Q: The target is the HTH-type transcriptional regulator MurR from Lachnospiraceae: MEMDIIMQIEKHYLSMTKKQRQVADYIKENIDTMSFITLKEMSKELGITEITILNACKVLGYNSFNEVKYEVRKYINVNRRMALYRQNDFFNISLPEYELSDKERLLTEICMEERGLMDEYARNFDSRHIMEAARLFLEYSKIILCGRGMSHILCQWLASDLAGVQIPSMITNPELNESVFATLPAIKADTLLVAVSFPDYYFMTEQIARYAKKKGARVLSITDSPEAEVAQYADMLLTVRSTTRMFMNTASAPMALINLLVSAIKIESGVGEGSIGKEFGKLFV

The starting minibinder is: MQEFFEEFLTFADVEDVGDLTDAQDNLAFQVWLYLAAKINSLTDEEREIYDKAKDIMERLFES

Predicted complex (target, then binder):
Amino acid sequence: MEMDIIMQIEKHYLSMTKKQRQVADYIKENIDTMSFITLKEMSKELGITEITILNACKVLGYNSFNEVKYEVRKYINVNRRMALYRQNDFFNISLPEYELSDKERLLTEICMEERGLMDEYARNFDSRHIMEAARLFLEYSKIILCGRGMSHILCQWLASDLAGVQIPSMITNPELNESVFATLPAIKADTLLVAVSFPDYYFMTEQIARYAKKKGARVLSITDSPEAEVAQYADMLLTVRSTTRMFMNTASAPMALINLLVSAIKIESGVGEGSIGKEFGKLFV
Amino acid sequence: MQEFFEEFLTFADVEDVGDLTDAQDNLAFQVWLYLAAKINSLTDEEREIYDKAKDIMERLFES
């Protein structure tokens, strides 16, 4: 079982010198800002030498000041997520009453990280923007979806959902030459190109989006960051963060974005025409 | 692909990319992407074709 920074402080406190206890007290009292402070700044604030601070870190079982900052950051992530989880009545699920192993605690933290991505997306949700993106799928009869790896899986999911509302689409796998060669000549001004690109970003997806823009196609980019290259070529950009400690990209929040986009398509169709939305509502009553 | 390379080479040295047809733009892009996908295994001949296709596409994107 790995002890956290607070447990280490409690374990060693009585054996620490007076100055070392000041360092430990500072860490506890300033837990939220510890990850941003430098050794020099802490030394000045406490009036304690940098060497003394380093010795305090060593007594706590850490080899450097940076290791302490990492352990503080880890503690905050675990403690903050658990506190929010317990206090959120809508998502408040009781933790098991039995003691968890270190591996079970880690998996619980990962579960909360996945929830955290969804919470962040929901807090920043812009329904007007999603409705605008949805209208593109009703405006264009030729729809091409492009992405690699997880982004290809997201394209397949989106295509499946679109088929459920009778909107045909074509999927380009940019890793497969025959897939690319079959679809590139079709990219014209009458085309909606949906470029799905999550880290590690794929050059071919980016250049296909660039080409589509140059040919006058409408480009909808779906990615994790407005700093992604596919965002540069987008006529419309949808973003959702997808990174956890275990995955460069996890699919939970990106998949929710796709489901909301398709939900918006259904709503826009039902409100404007009354046909698809009404029939779809009947299927789920 | 050899037929695509031969056709591409008929216009690879074009002075003004504005003179290319949509079909020629598309062929240049396909040639560039195909060779880029195998960039670490290009022959000397393929490298030369790649460089020409890359140059055309960069000029097309900038125009």
């Amino acid at each position: 079982m790995e002890m956290d920074i607070i447990m280490q402080i409690e374990k060693h406190y009585l054996s620490m010198t007076k100055k070392q206890r000041q360092v430990a007290d500072y860490i506890k009292e300033n837990i939220d800002t510890m990850s941003f402070i430098t050794l020099k700044e802490m030394s000045k604030e406490l009036g304690i030498t940098e060497i003394t601070i380093l010795n305090a870190c060593k007594v706590l079982g850490y080899n450097s000041f940076n290791e302490v900052k990492y352990e503080v950051r880890k503690y905050i992530n675990v403690n903050r997520r658990m506190a929010l989880y317990r206090q959120n009545d809508f998502f408040n699920i009781s933790l098991p009453e039995y003691e968890l192993s270190d591996k079970e605690r880690l998996l619980t933290e990962i579960c909360m990280e996945e929830r955290g991505l969804m919470d962040e997306y929901a807090r920043n949700f812009d329904s007007r923007h999603i409705m605008e993106a949805a209208r593109l799928f009703l405006e264009y009869s030729k729809i091409i979806l492009c992405g690699r790896g997880m982004s290809h899986i997201l394209c397949q999911w989106l295509a499946s959902d679109l088929a459920g509302v009778q909107i045909p689409s074509m999927i380009t796998n940019p890793e497969l030459n025959e897939s690319v060669f079959a679809t590139l000549p079709a990219i014209k001004a009458d085309t909606l190109l949906v470029a799905v690109s999550f880290p590690d970003y794929y050059f071919m997806t980016e250049q296909i989006a660039r080409y589509a823009k140059k040919k006058g196609a409408r480009v909808l980019s779906i990615t994790d960051s407005p700093e992604a290259e596919v965002a540069q070529y987008a006529d419309m950009l949808l973003t959702v963060r997808s990174t956890t400690r275990m995955f460069m990209n996890t699919a939970s929040a990106p998949m929710a974005l796709i489901n909301l986009l398709v939900s918006a398509i259904k709503i826009e169709s039902g409100v404007g025409e009354g046909s698809i939305g009404k029939e779809f509502g009947k299927l789920f009553v | 692909m050899q037929e695509f390379f031969e056709e591409f080479l008929t216009f690879a040295d074009v002075e003004d990319v504005g003179d290319l047809t949509d079909a020629q733009d598309n062929l240049a892009f396909q040639v560039w992407l195909y060779l880029a996908a195998k960039i670490n295994s290009l022959t000397d001949e393929e490298r030369e074709i790649y460089d020409k296709a890359k140059d055309i596409m960069e000029r097309l994107f900038e125009s």

A: All structures and outcomes here are a computer model's predictions, with nothing measured in the lab.

Q: The first trial is F61→M, in the binder's third helix, where the phenylalanine rests against the target's R210, Y211 and K214. What happens?

A: The mutation is predicted to impair binding, so F61 stays. Methionine reaches the same residues, but a flexible chain probably fits them less snugly than a flat ring.

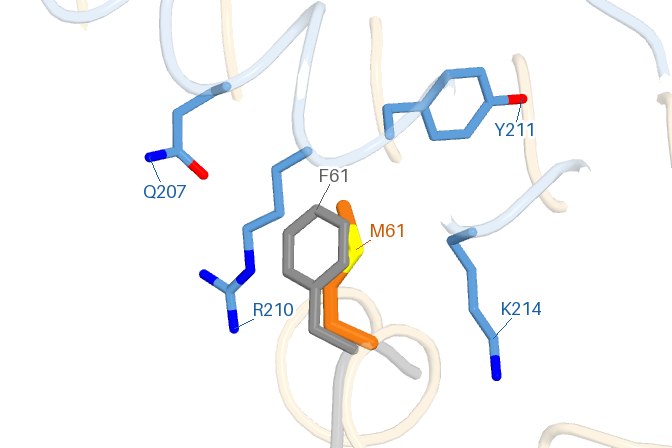
F61→M near the target's R210, Y211 and K214, with the old side chain gray, the new one orange and target residues blue. Each close-up shows one of several predicted models, with close polar atoms joined by dashes; only those that persist from model to model count as bonds in the text.

Q: In the binder's second helix, F29 sits among the target's L184, Q207, I208 and Y211. What does F29→S do?

A: This variant is predicted to bind far more weakly, and F29 is kept. No reliable bound arrangement emerges. Small, polar serine presumably leaves a largely hydrophobic pocket empty.

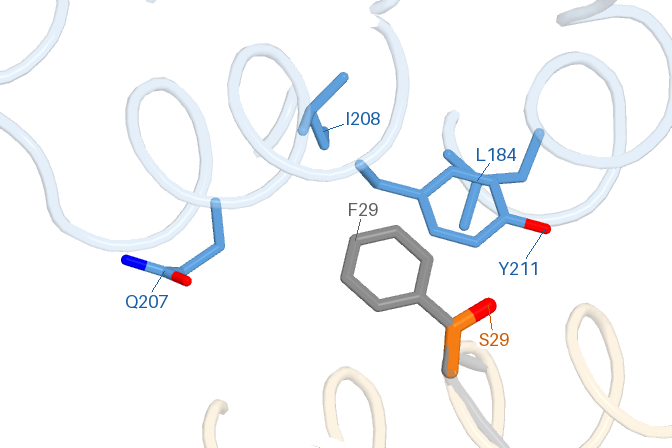
F29→S laid onto the earlier design's pose, with the target's L184, Q207, I208 and Y211.

Q: Next door, the binder's Q30 touches the target's F181. How does Q30→F fare?

A: It is predicted to improve binding, making this the best design so far. F30 meets both N177 and F181, and pairing aromatic rings likely buries more nonpolar surface. Other contacts shift: the binder's M1 and Y34 leave F181, while its D25 gains a backbone hydrogen bond with the target's Y211.

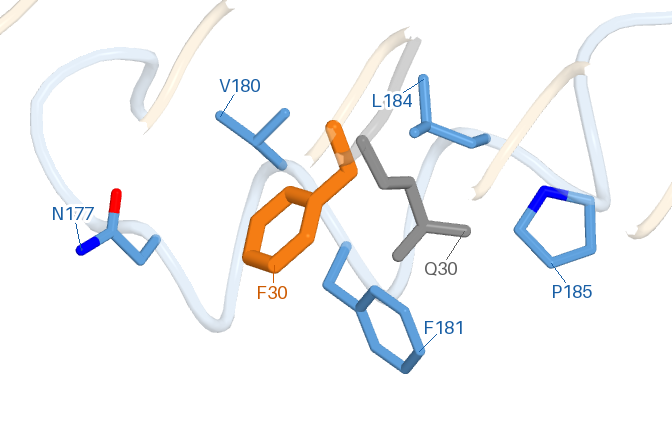
Q30→F beside the target's N177, V180 and F181.

Q: Further along that helix, A36 only grazes the target's F203. What about A36→K?

A: Predicted binding is about the same, so alanine remains. Lysine lies against F203, but this extra contact seems to add little.

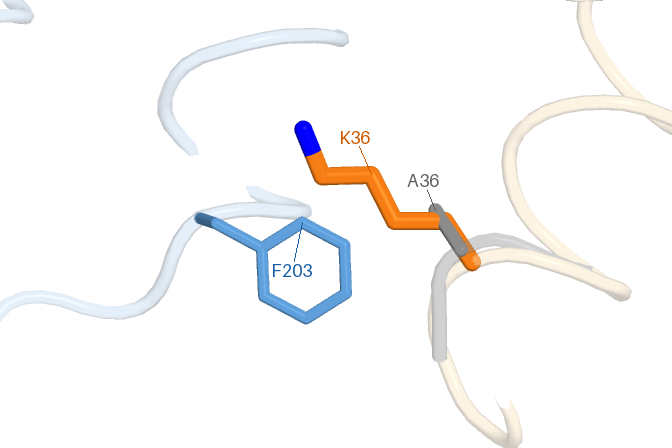
A36→K beside the target's F203.

Q: The binder's Y34 leans on the target's N177. What follows from Y34→F?

A: No real change in binding is predicted, and Y34 stays. Phenylalanine keeps the N177 contact, suggesting that the hydroxyl matters little.

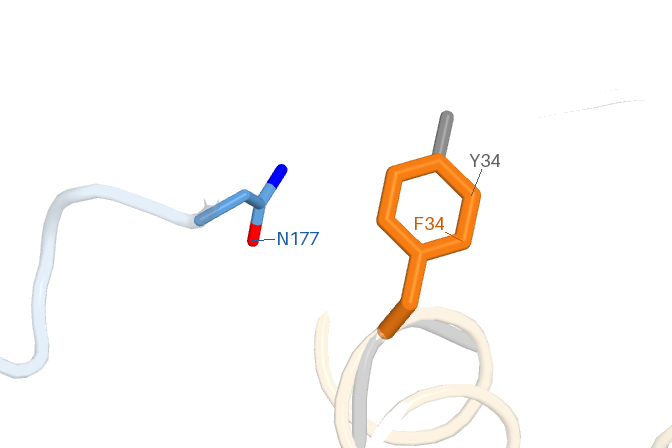
Y34→F beside the target's N177.

Q: In the third helix, L60 touches the target's K214 and forms a backbone hydrogen bond with it. What does L60→F bring?

A: The design is predicted to bind more tightly, and F60 is carried forward. The ring spans the target's Y211, K214 and K215. The hydrogen bonds from binder positions 60 and 63 to K214 disappear, so broader coverage of the tyrosine and the lysines' hydrocarbon stems probably outweighs them.

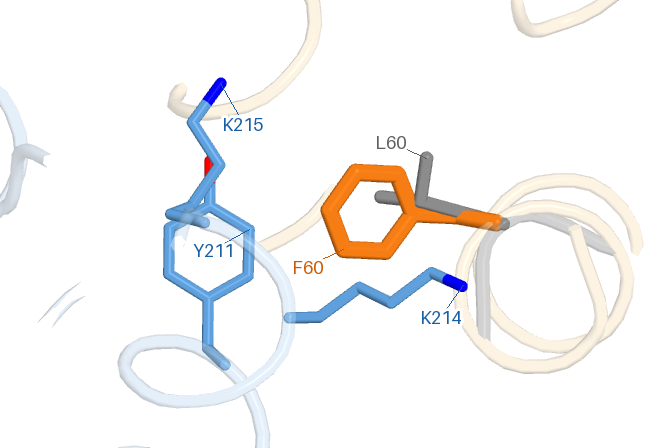
L60→F with the target's Y211, K214 and K215.

Q: The next trial combines M57→A, F60→Y and F61→L. All three old residues touch the target's Y211; F60 also reaches K214 and K215, and F61 reaches R210 and K214. What is the result?

A: Together they are predicted to impair binding greatly, and none is kept. A57 has no lasting target contact, Y60 loses K215, and L61 loses K214. The binder's F29 also slips from I208. Thinner packing around Y211 is a plausible cause, though no single mutation can be blamed.

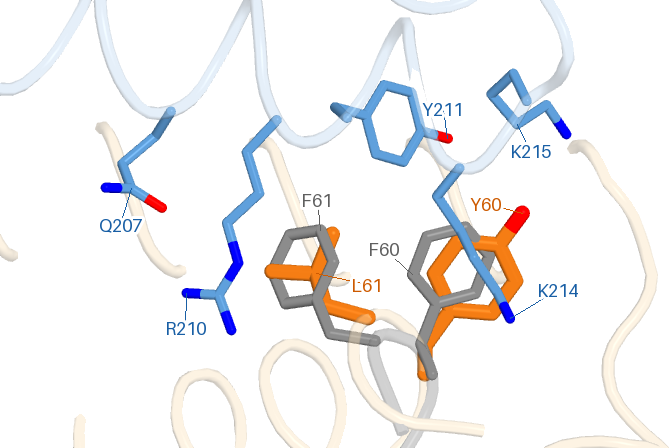
F60→Y and F61→L near the target's R210, Y211, K214 and K215.

Q: In the second helix, D22 forms a salt bridge with the target's K215. How does D22→Y compare with the best design so far?

A: It is predicted to bind more weakly, so D22 remains. Tyrosine rests against K215, but a neutral ring apparently cannot replace the charge pairing.

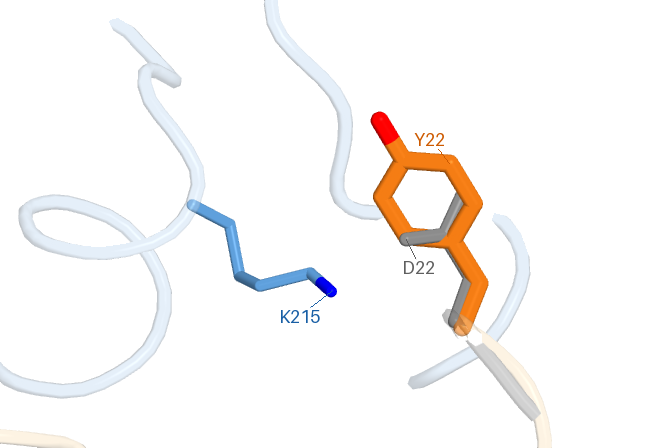
D22→Y beside the target's K215.

Q: What about D25→E, W32→F and L33→F together? The binder's D25 has a salt bridge to K215 and a backbone hydrogen bond with Y211. W32 touches the target's F203 and Q207, and L33 its M204 and Q207.

A: The combination is predicted to bind much more weakly and is dropped. E25 keeps the salt bridge but not the hydrogen bond, F32 makes no stable contact, and F33 adds F203. Losing tryptophan's reach or crowding the site at position 33 could be responsible.

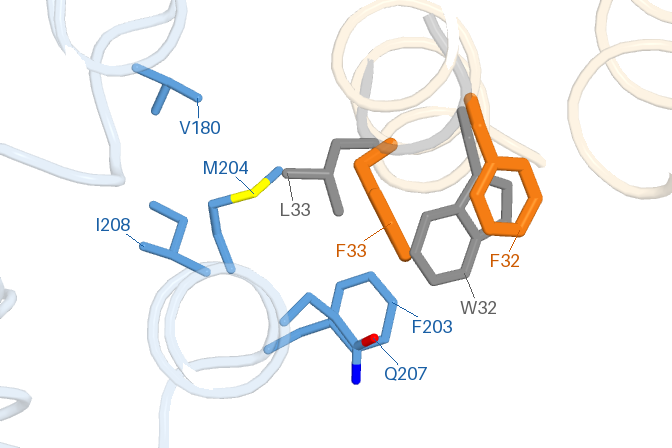
W32→F and L33→F near the target's F203, M204 and Q207.

Q: Back at the binder's D22, still paired with the target's K215, what does D22→W do?

A: This mutation is predicted to impair binding, and aspartate stays. Tryptophan lies against the target's P185 and K188 instead. As with tyrosine, the lost salt bridge is the likely cost.

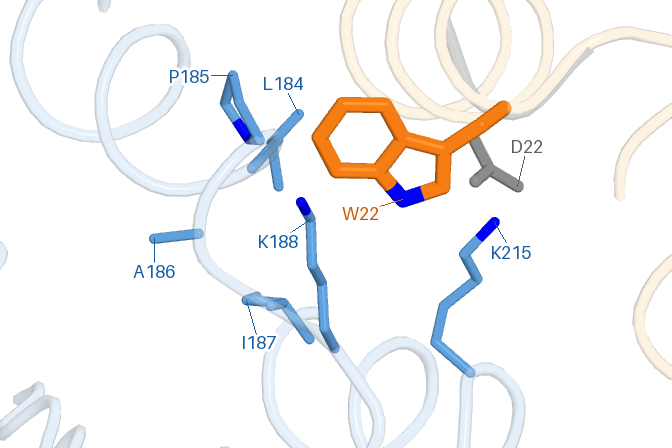
D22→W with the old binder laid onto the new pose, near the target's P185, K188 and K215.

Q: The binder's N26 touches the target's L184 and hydrogen bonds with Y211 through both side chain and backbone. What happens with N26→F?

A: The variant is predicted to bind more weakly, so N26 is retained. The ring contacts the target's F181, L184 and P185, but the side-chain hydrogen bond is gone. The binder's F29 also loses L184, and M57 loses Y211. Bulk here probably sacrifices a polar link and displaces neighbors.

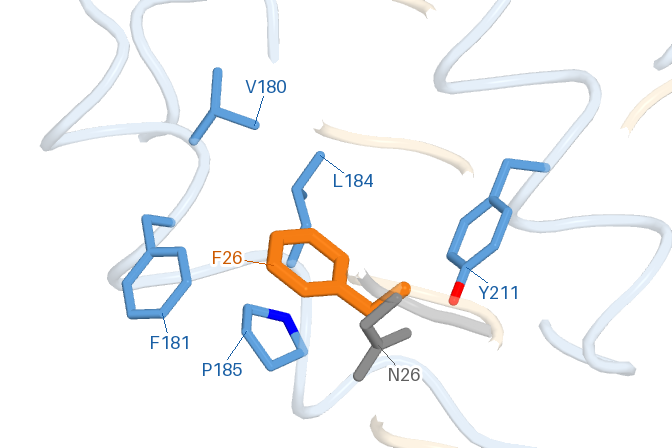
N26→F among the target's F181, L184, P185 and Y211.

Q: And D25→E alone, where the aspartate bonds with the target's Y211 and K215?

A: Binding is predicted to be essentially unchanged, and D25 stays. Glutamate preserves both the backbone hydrogen bond and the salt bridge. That points to W32→F, L33→F or their combination as the trouble in the earlier trial.

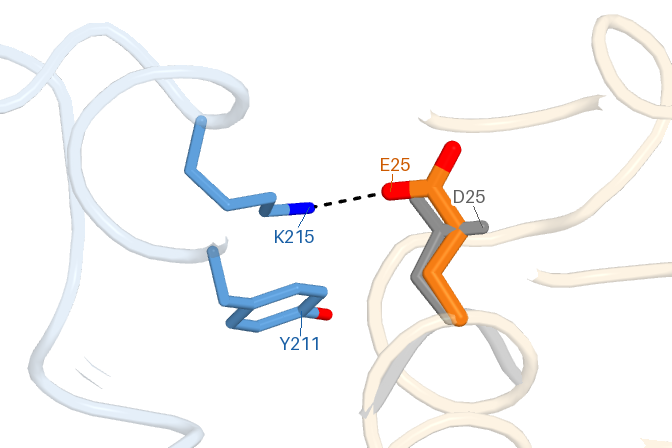
D25→E with the target's Y211 and K215.

Q: Now come F4→K, D25→M and N26→D. In the binder's first helix, F4 touches the target's F181. D25 pairs with K215, N26 touches L184, and both hydrogen bond with Y211. How does this trial go?

A: The set is predicted to improve binding and becomes the best design so far. K4 still touches F181. M25 lies against Y211, keeping the backbone hydrogen bond. D26 retains asparagine's contacts and takes over the K215 salt bridge from positions 22 and 25. The binder's L27 gains F181 and F30 gains V180, while F60 loses K215. Relocating the charge may free position 25 for nonpolar packing, but no mutation can be credited individually.

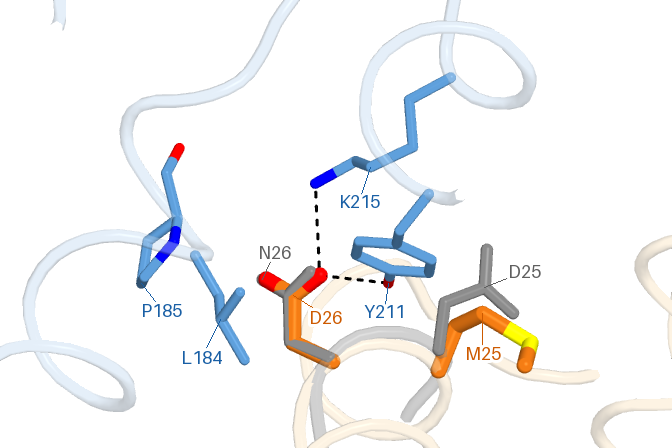
D25→M and N26→D near the target's L184, Y211 and K215.

Q: The binder's F29 still sits among the target's L184, Q207, I208 and Y211. What does F29→W give?

A: It is predicted to impair binding, so phenylalanine remains. Tryptophan additionally reaches the target's V180 and M204, but the binder's W32 loses F203 and Q207, and F30 loses V180. The larger ring seems to wedge its neighbors away. Taken with serine's result, this suggests a pocket sized for phenylalanine.

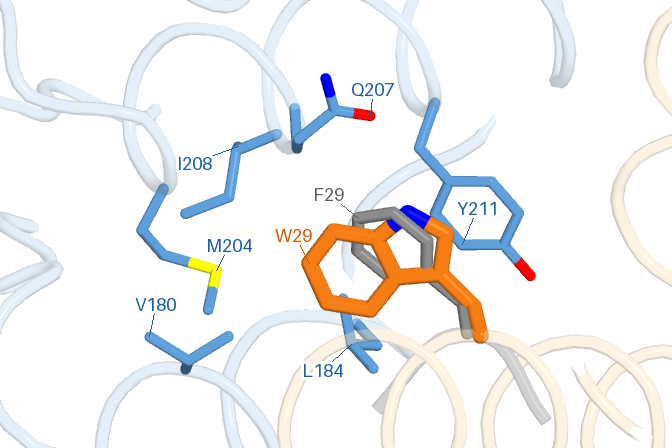
F29→W among the target's V180, L184, M204, Q207, I208 and Y211.

Q: What about L27→E, A37→F and M57→V? The binder's L27 touches the target's F181, A37 just brushes M204, and M57 rests on Y211.

A: This design is predicted to bind more weakly, and the mutations are discarded. F37 reaches the target's Y202 and M204, but E27 and V57 make no lasting contact. The binder's M25 also loses its packing against Y211, and F29 loses I208. These losses may outweigh the new ring, though the individual effects are unresolved.

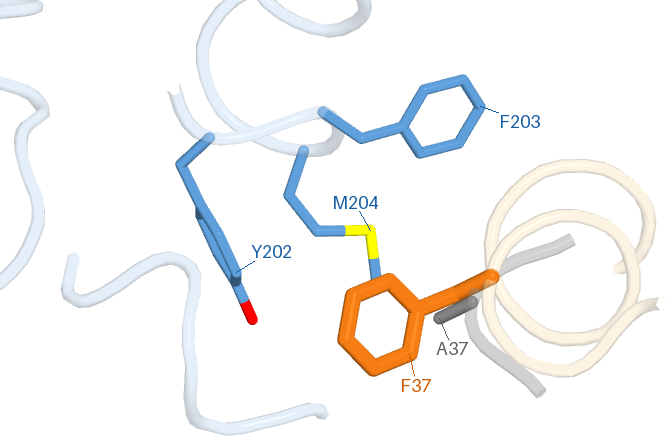
A37→F near the target's Y202, F203 and M204.

Q: Which design is best overall?

A: The one carrying F4→K, D25→M, N26→D, Q30→F and L60→F. It is predicted to bind far more tightly than the start, with a confidently modelled interface. Its sequence is: MQEKFEEFLTFADVEDVGDLTDAQMDLAFFVWLYLAAKINSLTDEEREIYDKAKDIMERFFES

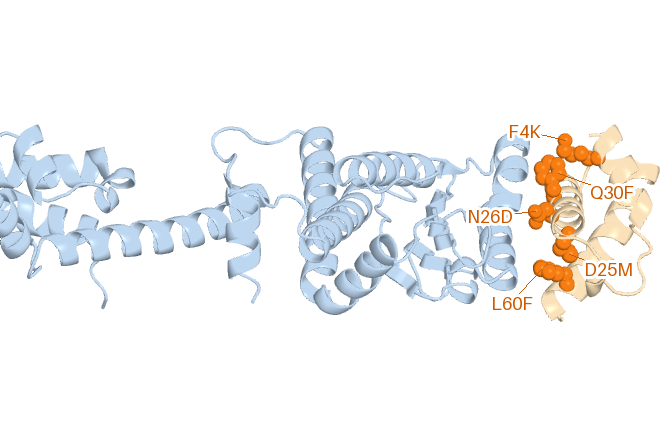
The final complex, with the target pale blue, the binder pale orange and side chains that differ from the start as orange spheres.

Q: What does this target want from a binder?

A: The predictions favor aromatic packing on its helical surface. Binder position 29 suits phenylalanine, in the pocket formed by the target's L184, Q207, I208 and Y211. Phenylalanine is also favored at 30, against F181, and at 60 and 61, around Y211 and K214. The binder's W32, L33 and M57 look worth keeping, though they were only changed in combinations.

The predictions also favor an acidic partner for the target's K215, supplied in the best design by D26, which hydrogen bonds with Y211 too. Binder positions 34 and 36 tolerated the mutations tried.

They argue against serine or tryptophan at 29, methionine at 61, a bulky ring at 26, and aromatic replacements for D22 while it pairs with K215. Extra contacts can be a poor trade when they cost a polar bond or dislodge well-seated neighbors.